# Side-chain replacements in a nanobody against a Phyllobacteriaceae head-tail connector protein

Target, a head-tail connector protein from Phyllobacteriaceae: MAEPVTLADLKLFARIDDDAEDALITALGVSAREFIEQATGHTFDETAPERAKLAIKGLTAHWFENRTPLGTIPENGPPLPMHVRSIIHQLTDWTKLGEPEPTP

Starting nanobody, numbered sequentially like the target: QVQLQESGGGLVQPGGSLTLSCAASGYTSSLLAMGWFRQAPGKENEGVAAIHLLVGITTYADSVKGRFTISRDNAKDTVYLRMNSLKPEDTAIYYCASAKGLDGGRMRPDYWGQGTQVTVSS

Predicted starting complex, target first:
């Protein structure tokens, strides 16, 4: 299964014209996909809804502009963009609590 | 790692109210959800309420809807369960739980507290 958003699409969205940071942008894109998947409880591939792809692109661009040396979300960094948060809200299907086994 | 500490349990009369607190400490920036589960004597563990730590949406077991409210403080490291109109069937050990992500639209706990007893009796 392919990543829902290609490197070329990430660069186009962020208006990046050169190849100097391709490895970083790729890593941020993978990290953004994983974050959106964990936050919503869904998995995404190239067939993902367009708003999921938009959230991945937006989060990648946000992190690229505000990156730490590791390209991760710092504990006290800038908040997620409002449109990314709105898309996460829309995509999260939280209708059940589940039946987890107790740990204690 | 994350540690969870519950407080606020106790004995209350039917129709009464209690508020439970759960404070998280440690690597709390990894958490995406927190919630409450309960286990009554001789019964299976069941989910009670949960809150999504990024977007603030909540979910409740049908048995507690309209009576219980989950909320969090501005720091996001503490959640509360306000329990109103308590009934004897709400008697249980209440456990705080937290999760690093959702799975299939459900909270999948990674960390658990030690539990706090809530007893509703005349």
């Amino acid at each position: 299964m392919a990543e829902p958003v290609t490197l070329a699409d990430l660069k186009l969205f962020a208006r990046i014209d050169d190849d100097a940071e391709d490895a970083l942008i790729t890593a941020l894109g993978v990290s953004a996909r994983e974050f959106i998947e964990q936050a919503t409880g869904h998995t995404f591939d190239e067939t993902a809804p367009e708003r999921a792809k938009l959230a991945i692109k937006g989060l990648t661009a946000h992190w690229f502009e505000n990156r730490t040396p590791l390209g991760t979300i710092p504990e006290n960094g800038p908040p997620l963009p409002m449109h990314v948060r709105s898309i996460i809200h829309q995509l999260t299907d939280w209708t059940k609590l589940g039946e987890p086994e107790p740990t204690p | 790692q994350v540690q969870l500490q519950e407080s606020g349990g106790g004995l209350v009369q039917p129709g009464g109210s209690l508020t439970l607190s759960c404070a998280a400490s440690g690597y709390t920036s990894s958490l995406l959800a927190m919630g409450w589960f309960r286990q009554a004597p001789g019964k299976e563990n069941e989910g009670v309420a949960a809150i999504h730590l990024l977007v603030g949406i909540t979910t409740y077991a049908d048995s507690v809807k309209g009576r219980f409210t989950i909320s969090r403080d501005n720091a996001k490291d503490t959640v509360y369960l306000r329990m109103n109109s308590l009934k004897p069937e709400d008697t249980a050990i209440y456990y705080c739980a937290s999760a690093k992500g959702l799975d299939g639209g459900r909270m999948r706990p990674d960390y658990w507290g030690q539990g706090t007893q809530v007893t509703v009796s005349s």

All structures and binding outcomes described here are computed predictions, not measurements.

## H52I/P109V

The H52I/P109V mutant is predicted to bind much more weakly than its parent, the starting nanobody. In the parent, H52 of CDR2 hydrogen-bonds to the backbone of target A39 and rests against target W94, while P109 of CDR3 makes no lasting contact. Isoleucine cannot supply that bond, but the mutant has no reliable docking position, and the effects of the two replacements cannot be separated.

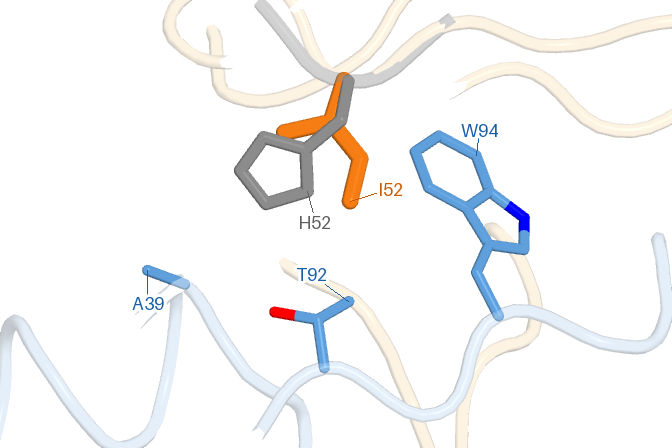
H52I overlaid on the parent's pose near target A39, T92 and W94, with the old side chain gray, the new one orange and target residues blue. Only one of the repeated predictions is pictured each time, with dashes for its possible hydrogen bonds; a bond that most other predictions lack is treated as absent in the text.

## A50Y/G105M

Predicted binding falls sharply with A50Y/G105M. The parent's A50 in CDR2 lies against target W94, and G105 in CDR3 grazes target G41, D93, W94 and K96. No dependable complex emerges, perhaps because one or both of these small residues leave little room for a larger one.

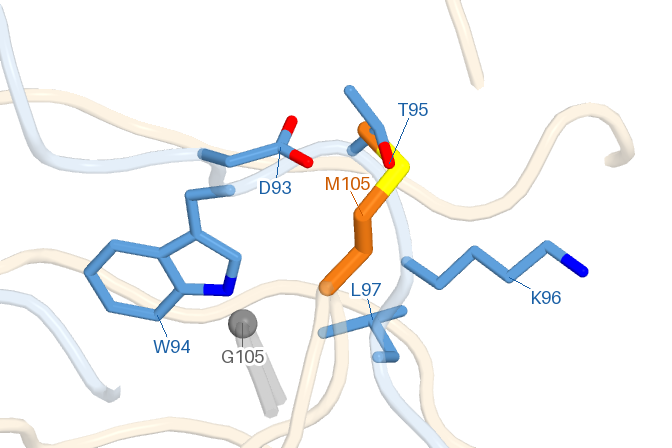
G105M overlaid on the parent's pose beside target residues D93 to L97.

## V55F

V55F is also predicted to bind far more weakly. Valine at this CDR2 position sits against I88 and H89 of a target helix, whereas the mutant finds no convincing placement. Both side chains are hydrophobic, so the size or shape of the ring is the likely difficulty.

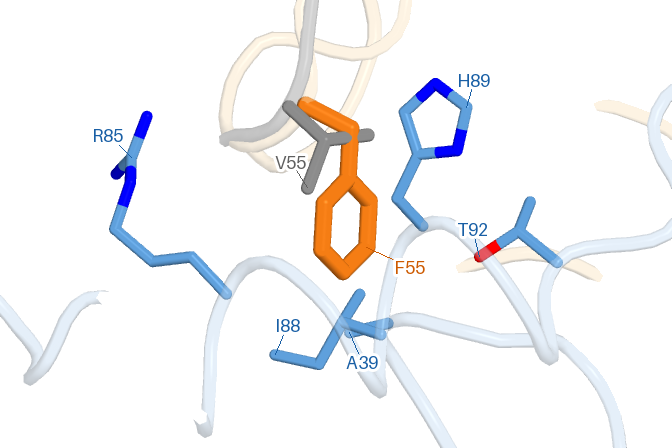
V55F overlaid on the parent's pose near target R85, I88 and H89.

## H52S

With H52S, the nanobody is predicted to bind much more weakly. Its position on the target becomes uncertain, and this time the histidine replacement alone is responsible. Serine can form hydrogen bonds, but is probably too short to reach the backbone of target A39 or cover W94.

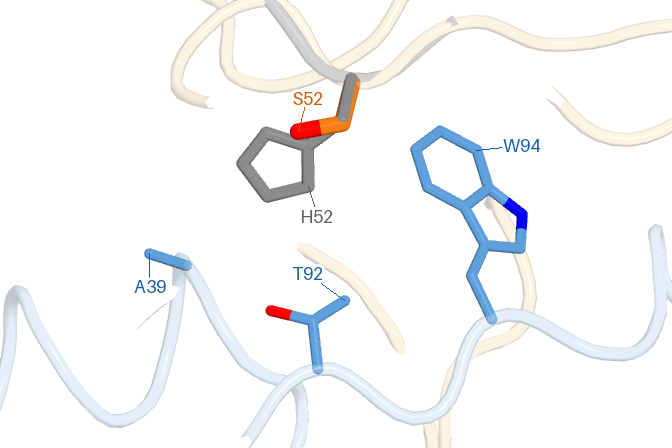
H52S overlaid on the parent's pose near target A39, T92 and W94.

## Y27R

Y27R leaves predicted binding essentially unchanged. The CDR1 tyrosine only brushes target E75, and arginine forms no persistent contact despite its complementary charge. Framework F37 also loses its contact with target P100, at no evident cost. The starting nanobody remains the parent.

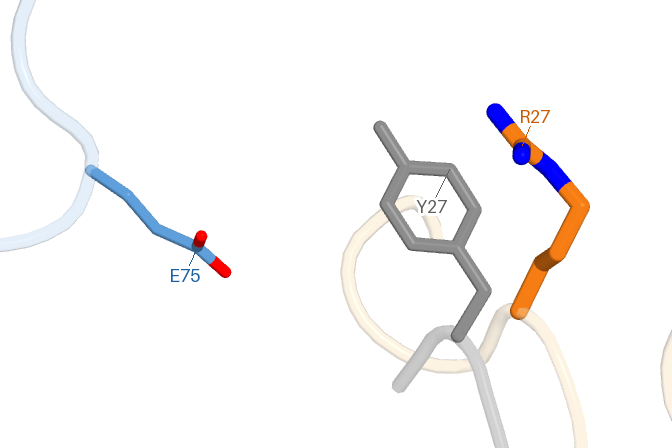
Position 27 in the Y27R mutant, with target E75.

## T59W

The T59W mutant is predicted to bind more tightly. Threonine in CDR2 touches target W94 and L97, whereas tryptophan lies along the target loop from T95 to E99 and hydrogen-bonds to the backbone of T95. The indole offers both a broad surface and a hydrogen-bond donor, which plausibly suits this stretch.

Other contacts rearrange. Binder A50 shifts from target W94 to L97, binder V55 gains W94, and binder L102 gains L97. The hydrogen bond from binder S29 to target E75 disappears, as does the contact of binder I57 with target T92. This mutant becomes the parent.

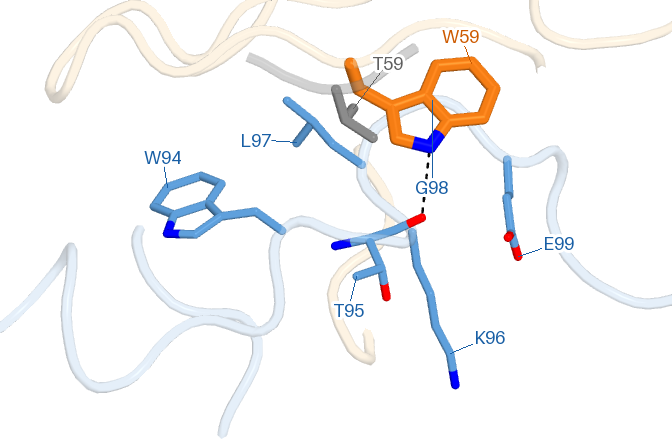
T59W beside target residues W94 to E99.

## W59T/M107Y

A large loss in predicted binding follows W59T/M107Y. The restored threonine again touches only target W94 and L97. In CDR3, M107 lies against target L97 and shares a backbone hydrogen bond with it, but tyrosine contacts W94 instead, and the nanobody shifts on the target. Removing the tryptophan probably explains some of the loss, although the tyrosine may contribute.

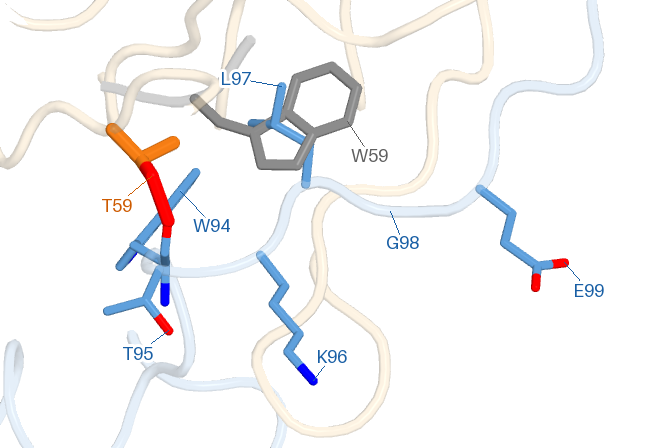
W59T beside target residues W94 to E99.

## L54M

L54M is predicted to bind more weakly than the parent. Leucine at this CDR2 position contacts target F35 and L80, and methionine keeps only L80. The flexible, unbranched chain may fit less well against the aromatic ring of F35.

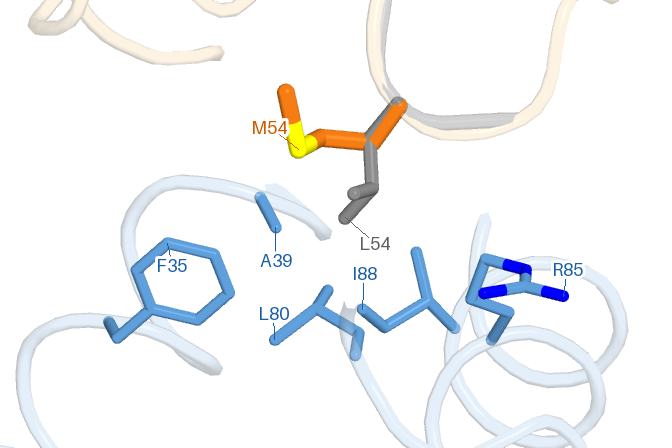
L54M with target F35, L80 and R85.

## G101N

Predicted binding is far weaker for G101N. The CDR3 glycine makes only glancing contact with target Q38, so direct contacts do not explain why the mutant lacks a reliable pose. The loop may need the small size or backbone freedom of glycine here.

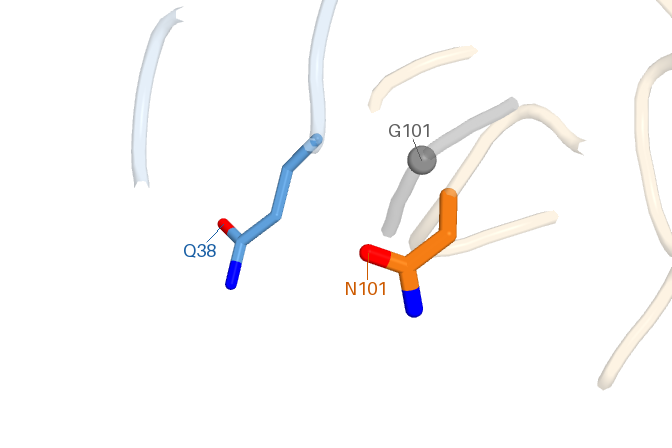
G101N near target Q38.

## L102Y/G104Y

The double replacement L102Y/G104Y is predicted to bind much more weakly. In the parent, these CDR3 residues form backbone hydrogen bonds, L102 with target Q38 and G104 with target G41, and the leucine side chain contacts target A39, T40 and L97. The mutant cannot be placed with confidence. Either ring could crowd a segment that approaches the target this closely.

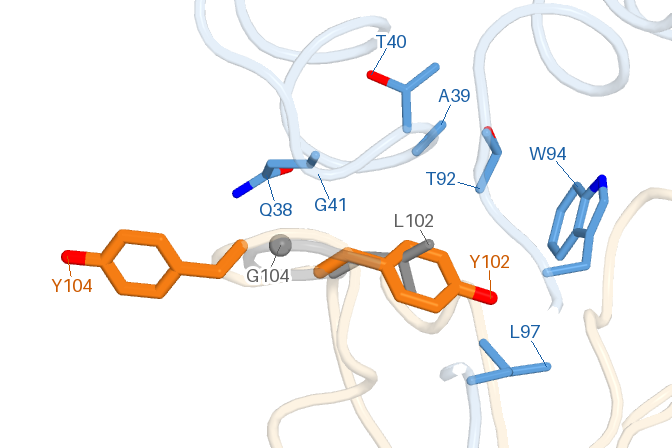
L102Y/G104Y overlaid on the parent's pose near target Q38 to G41, W94 and L97.

## R108K

The R108K mutant is predicted to bind about as well as the parent and is not retained. The CDR3 arginine skims target Q38 and E101, while lysine preserves the charge but makes no consistent contact. Little seems to depend on these marginal interactions.

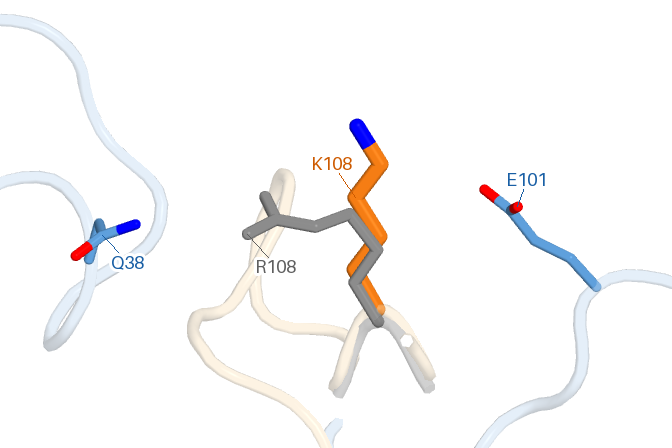
R108K with target Q38 and E101.

## K100I

K100I makes no appreciable difference to predicted binding, and lysine is kept. Both side chains at this CDR3 position only graze target Q38, which may explain why exchanging a charged residue for a hydrophobic one matters so little.

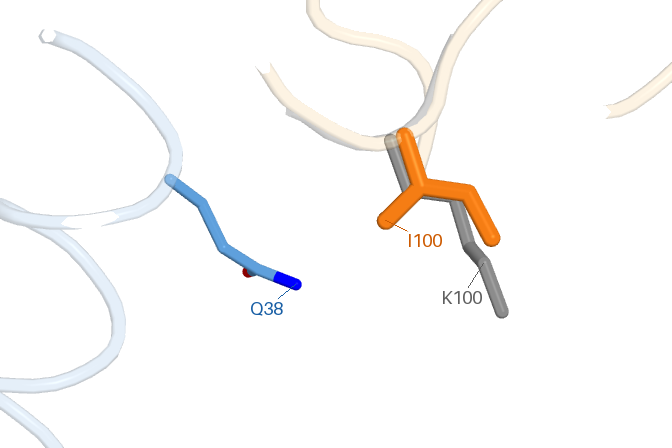
K100I near target Q38.

## L102N

With L102N, the nanobody is predicted to bind far more weakly, and no trustworthy complex is obtained. Asparagine is close to leucine in size but polar, and could in principle keep the backbone bond to target Q38. The result therefore suggests that the aliphatic side chain itself matters against target A39, T40 and L97.

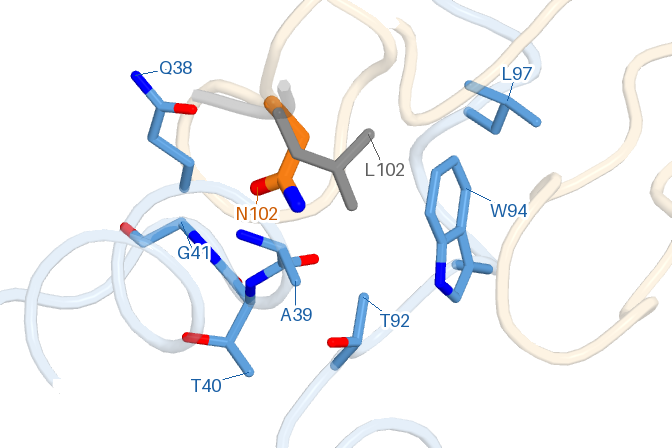
L102N near target Q38 to G41, W94 and L97.

## L54I

L54I is predicted to bind more tightly and becomes the parent, carrying T59W with it. Isoleucine keeps the contact with target F35 and exchanges L80 for R85. Since methionine loses F35 and is predicted to weaken binding, a branched side chain against this ring appears favorable. The contacts do not establish why isoleucine surpasses leucine.

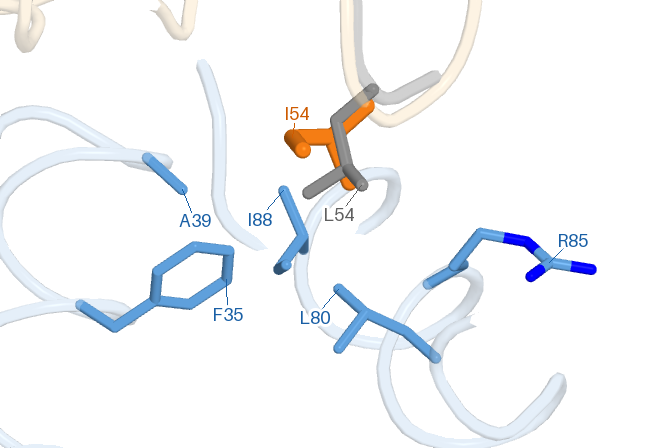
L54I with target F35, L80 and R85.

## L32K/I57T

Tighter binding is predicted for L32K/I57T, and both replacements are carried forward. In CDR1, lysine preserves leucine's contacts with target F35, Q38 and A39 and adds a hydrogen bond to Q38, as its long hydrocarbon stem and terminal amine allow. In CDR2, threonine keeps isoleucine's contact with target W94 but gives up H89. Binder H52 also gains packing against target A39 and L97. The new hydrogen bond is a plausible contributor, but neither replacement is tested alone.

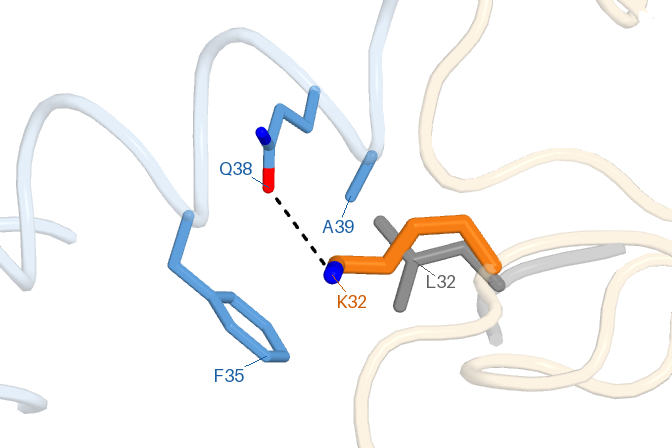
L32K with target F35, Q38 and A39.

## A50L/H52F

A50L/H52F is predicted to bind much more weakly, with no well-defined pose. The parent's A50 touches target L97, and H52 contacts target A39, W94 and L97. Phenylalanine retains a ring but cannot make the hydrogen bond to the A39 backbone, while leucine adds bulk nearby. The outcome agrees with a need for histidine, although either replacement could be responsible.

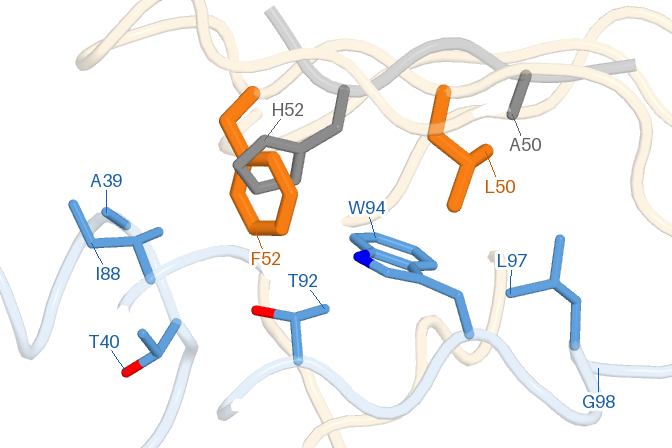
A50L/H52F near target A39, W94 and L97.

## K32N/P109F

Predicted binding drops steeply in K32N/P109F. The shorter asparagine only brushes target Q38, losing lysine's hydrogen bond and its packing against target F35 and A39. Binder V55 also loses target R85, and binder W59 loses target K96. Neither residue at position 109 makes a steady contact, but removing proline could alter CDR3, so the loss cannot be assigned to position 32 alone.

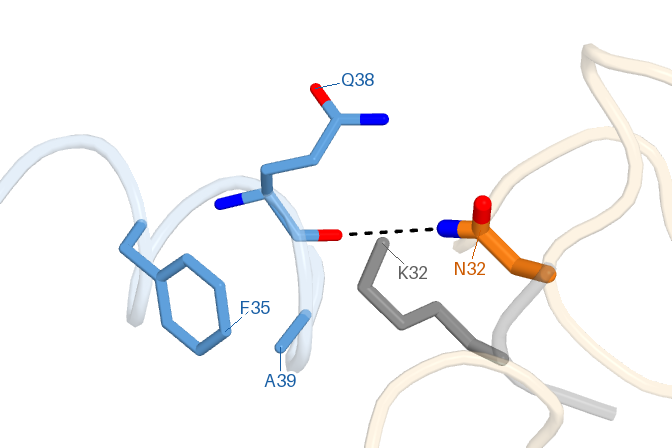
K32N with target F35, Q38 and A39.

## M107F

The M107F mutant is predicted to bind more weakly. Phenylalanine keeps both the backbone hydrogen bond and the packing with target L97, so the contacts leave the decline unexplained. Flexible methionine may simply fit better than a rigid ring.

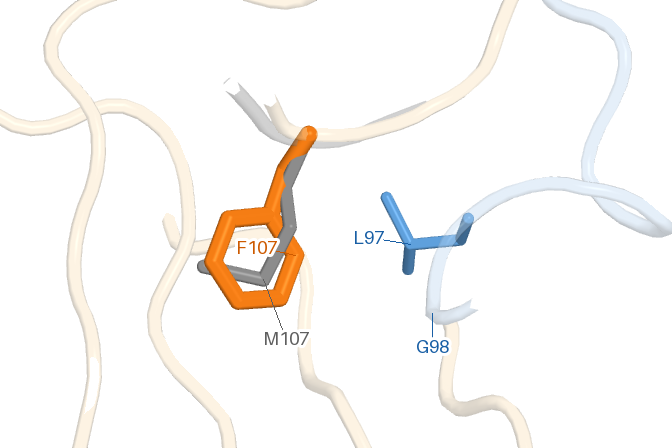
M107F beside target L97 and G98.

## D103L

For D103L, predicted binding is about the same, and the parent is kept. Leucine removes a CDR3 negative charge close to target E101 but makes no stable contact, and binder G104 loses its backbone hydrogen bond to target G41. Relief of repulsion and loss of the bond may offset each other.

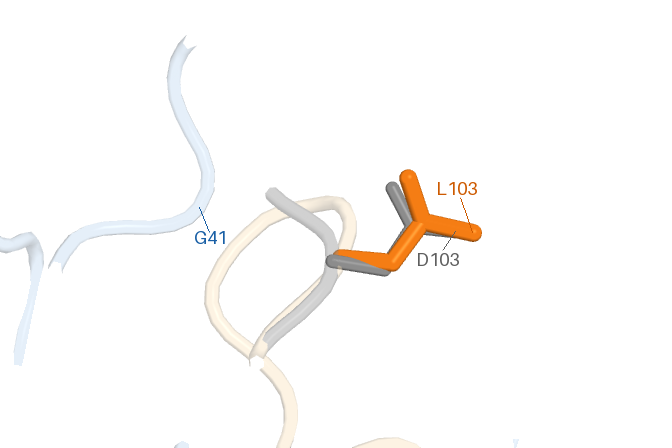
D103L with target G41.

## The resulting nanobody

The best design is L32K/L54I/I57T/T59W. It has a confidently modelled interface and is predicted to bind much more tightly than the starting nanobody.

Final sequence: QVQLQESGGGLVQPGGSLTLSCAASGYTSSLKAMGWFRQAPGKENEGVAAIHLIVGTTWYADSVKGRFTISRDNAKDTVYLRMNSLKPEDTAIYYCASAKGLDGGRMRPDYWGQGTQVTVSS

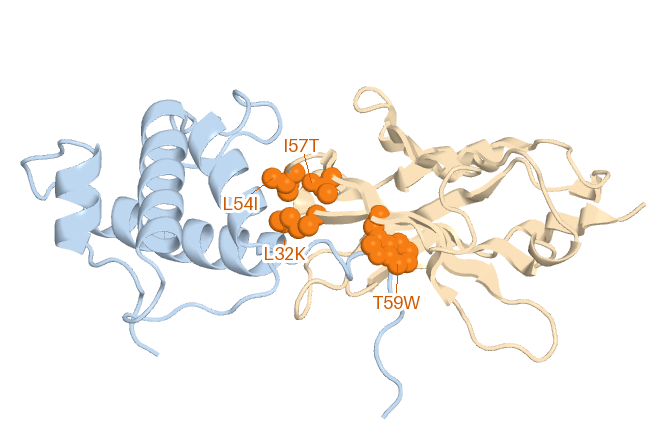
The final complex, with the target pale blue, the binder pale orange and side chains that differ from the start as orange spheres.

## What the predictions favor

The modelled interface rests on three parts of the target: F35 to G41, the helix face bearing R85, I88 and H89, and the loop from W94 to P102. Against the first, the predictions favor isoleucine at binder position 54 and a long side chain at 32, with lysine able to hydrogen-bond to target Q38, although that replacement is supported only together with I57T. Binder H52 and L102 link this region to target L97, and every mutant that replaces either is predicted to bind much more weakly. Position 52 appears to need a hydrogen-bonding ring, and 102 an aliphatic side chain.

Against the helix face, the predictions favor compact valine at binder position 55. Along the loop, they favor tryptophan at 59, for its broad packing and backbone hydrogen bond, and methionine at 107. Binder R106 and R108 form salt bridges with target E99 and E101 in the final model, but their contribution in that design is untested.

The predictions argue against phenylalanine at binder positions 55 and 107, methionine at 54, and polar asparagine at 101 or 102. They also favor keeping A50, G104, G105 and P109, though this evidence comes only from double replacements. The changes tried at 27, 100, 103 and 108 bring no clear predicted gain.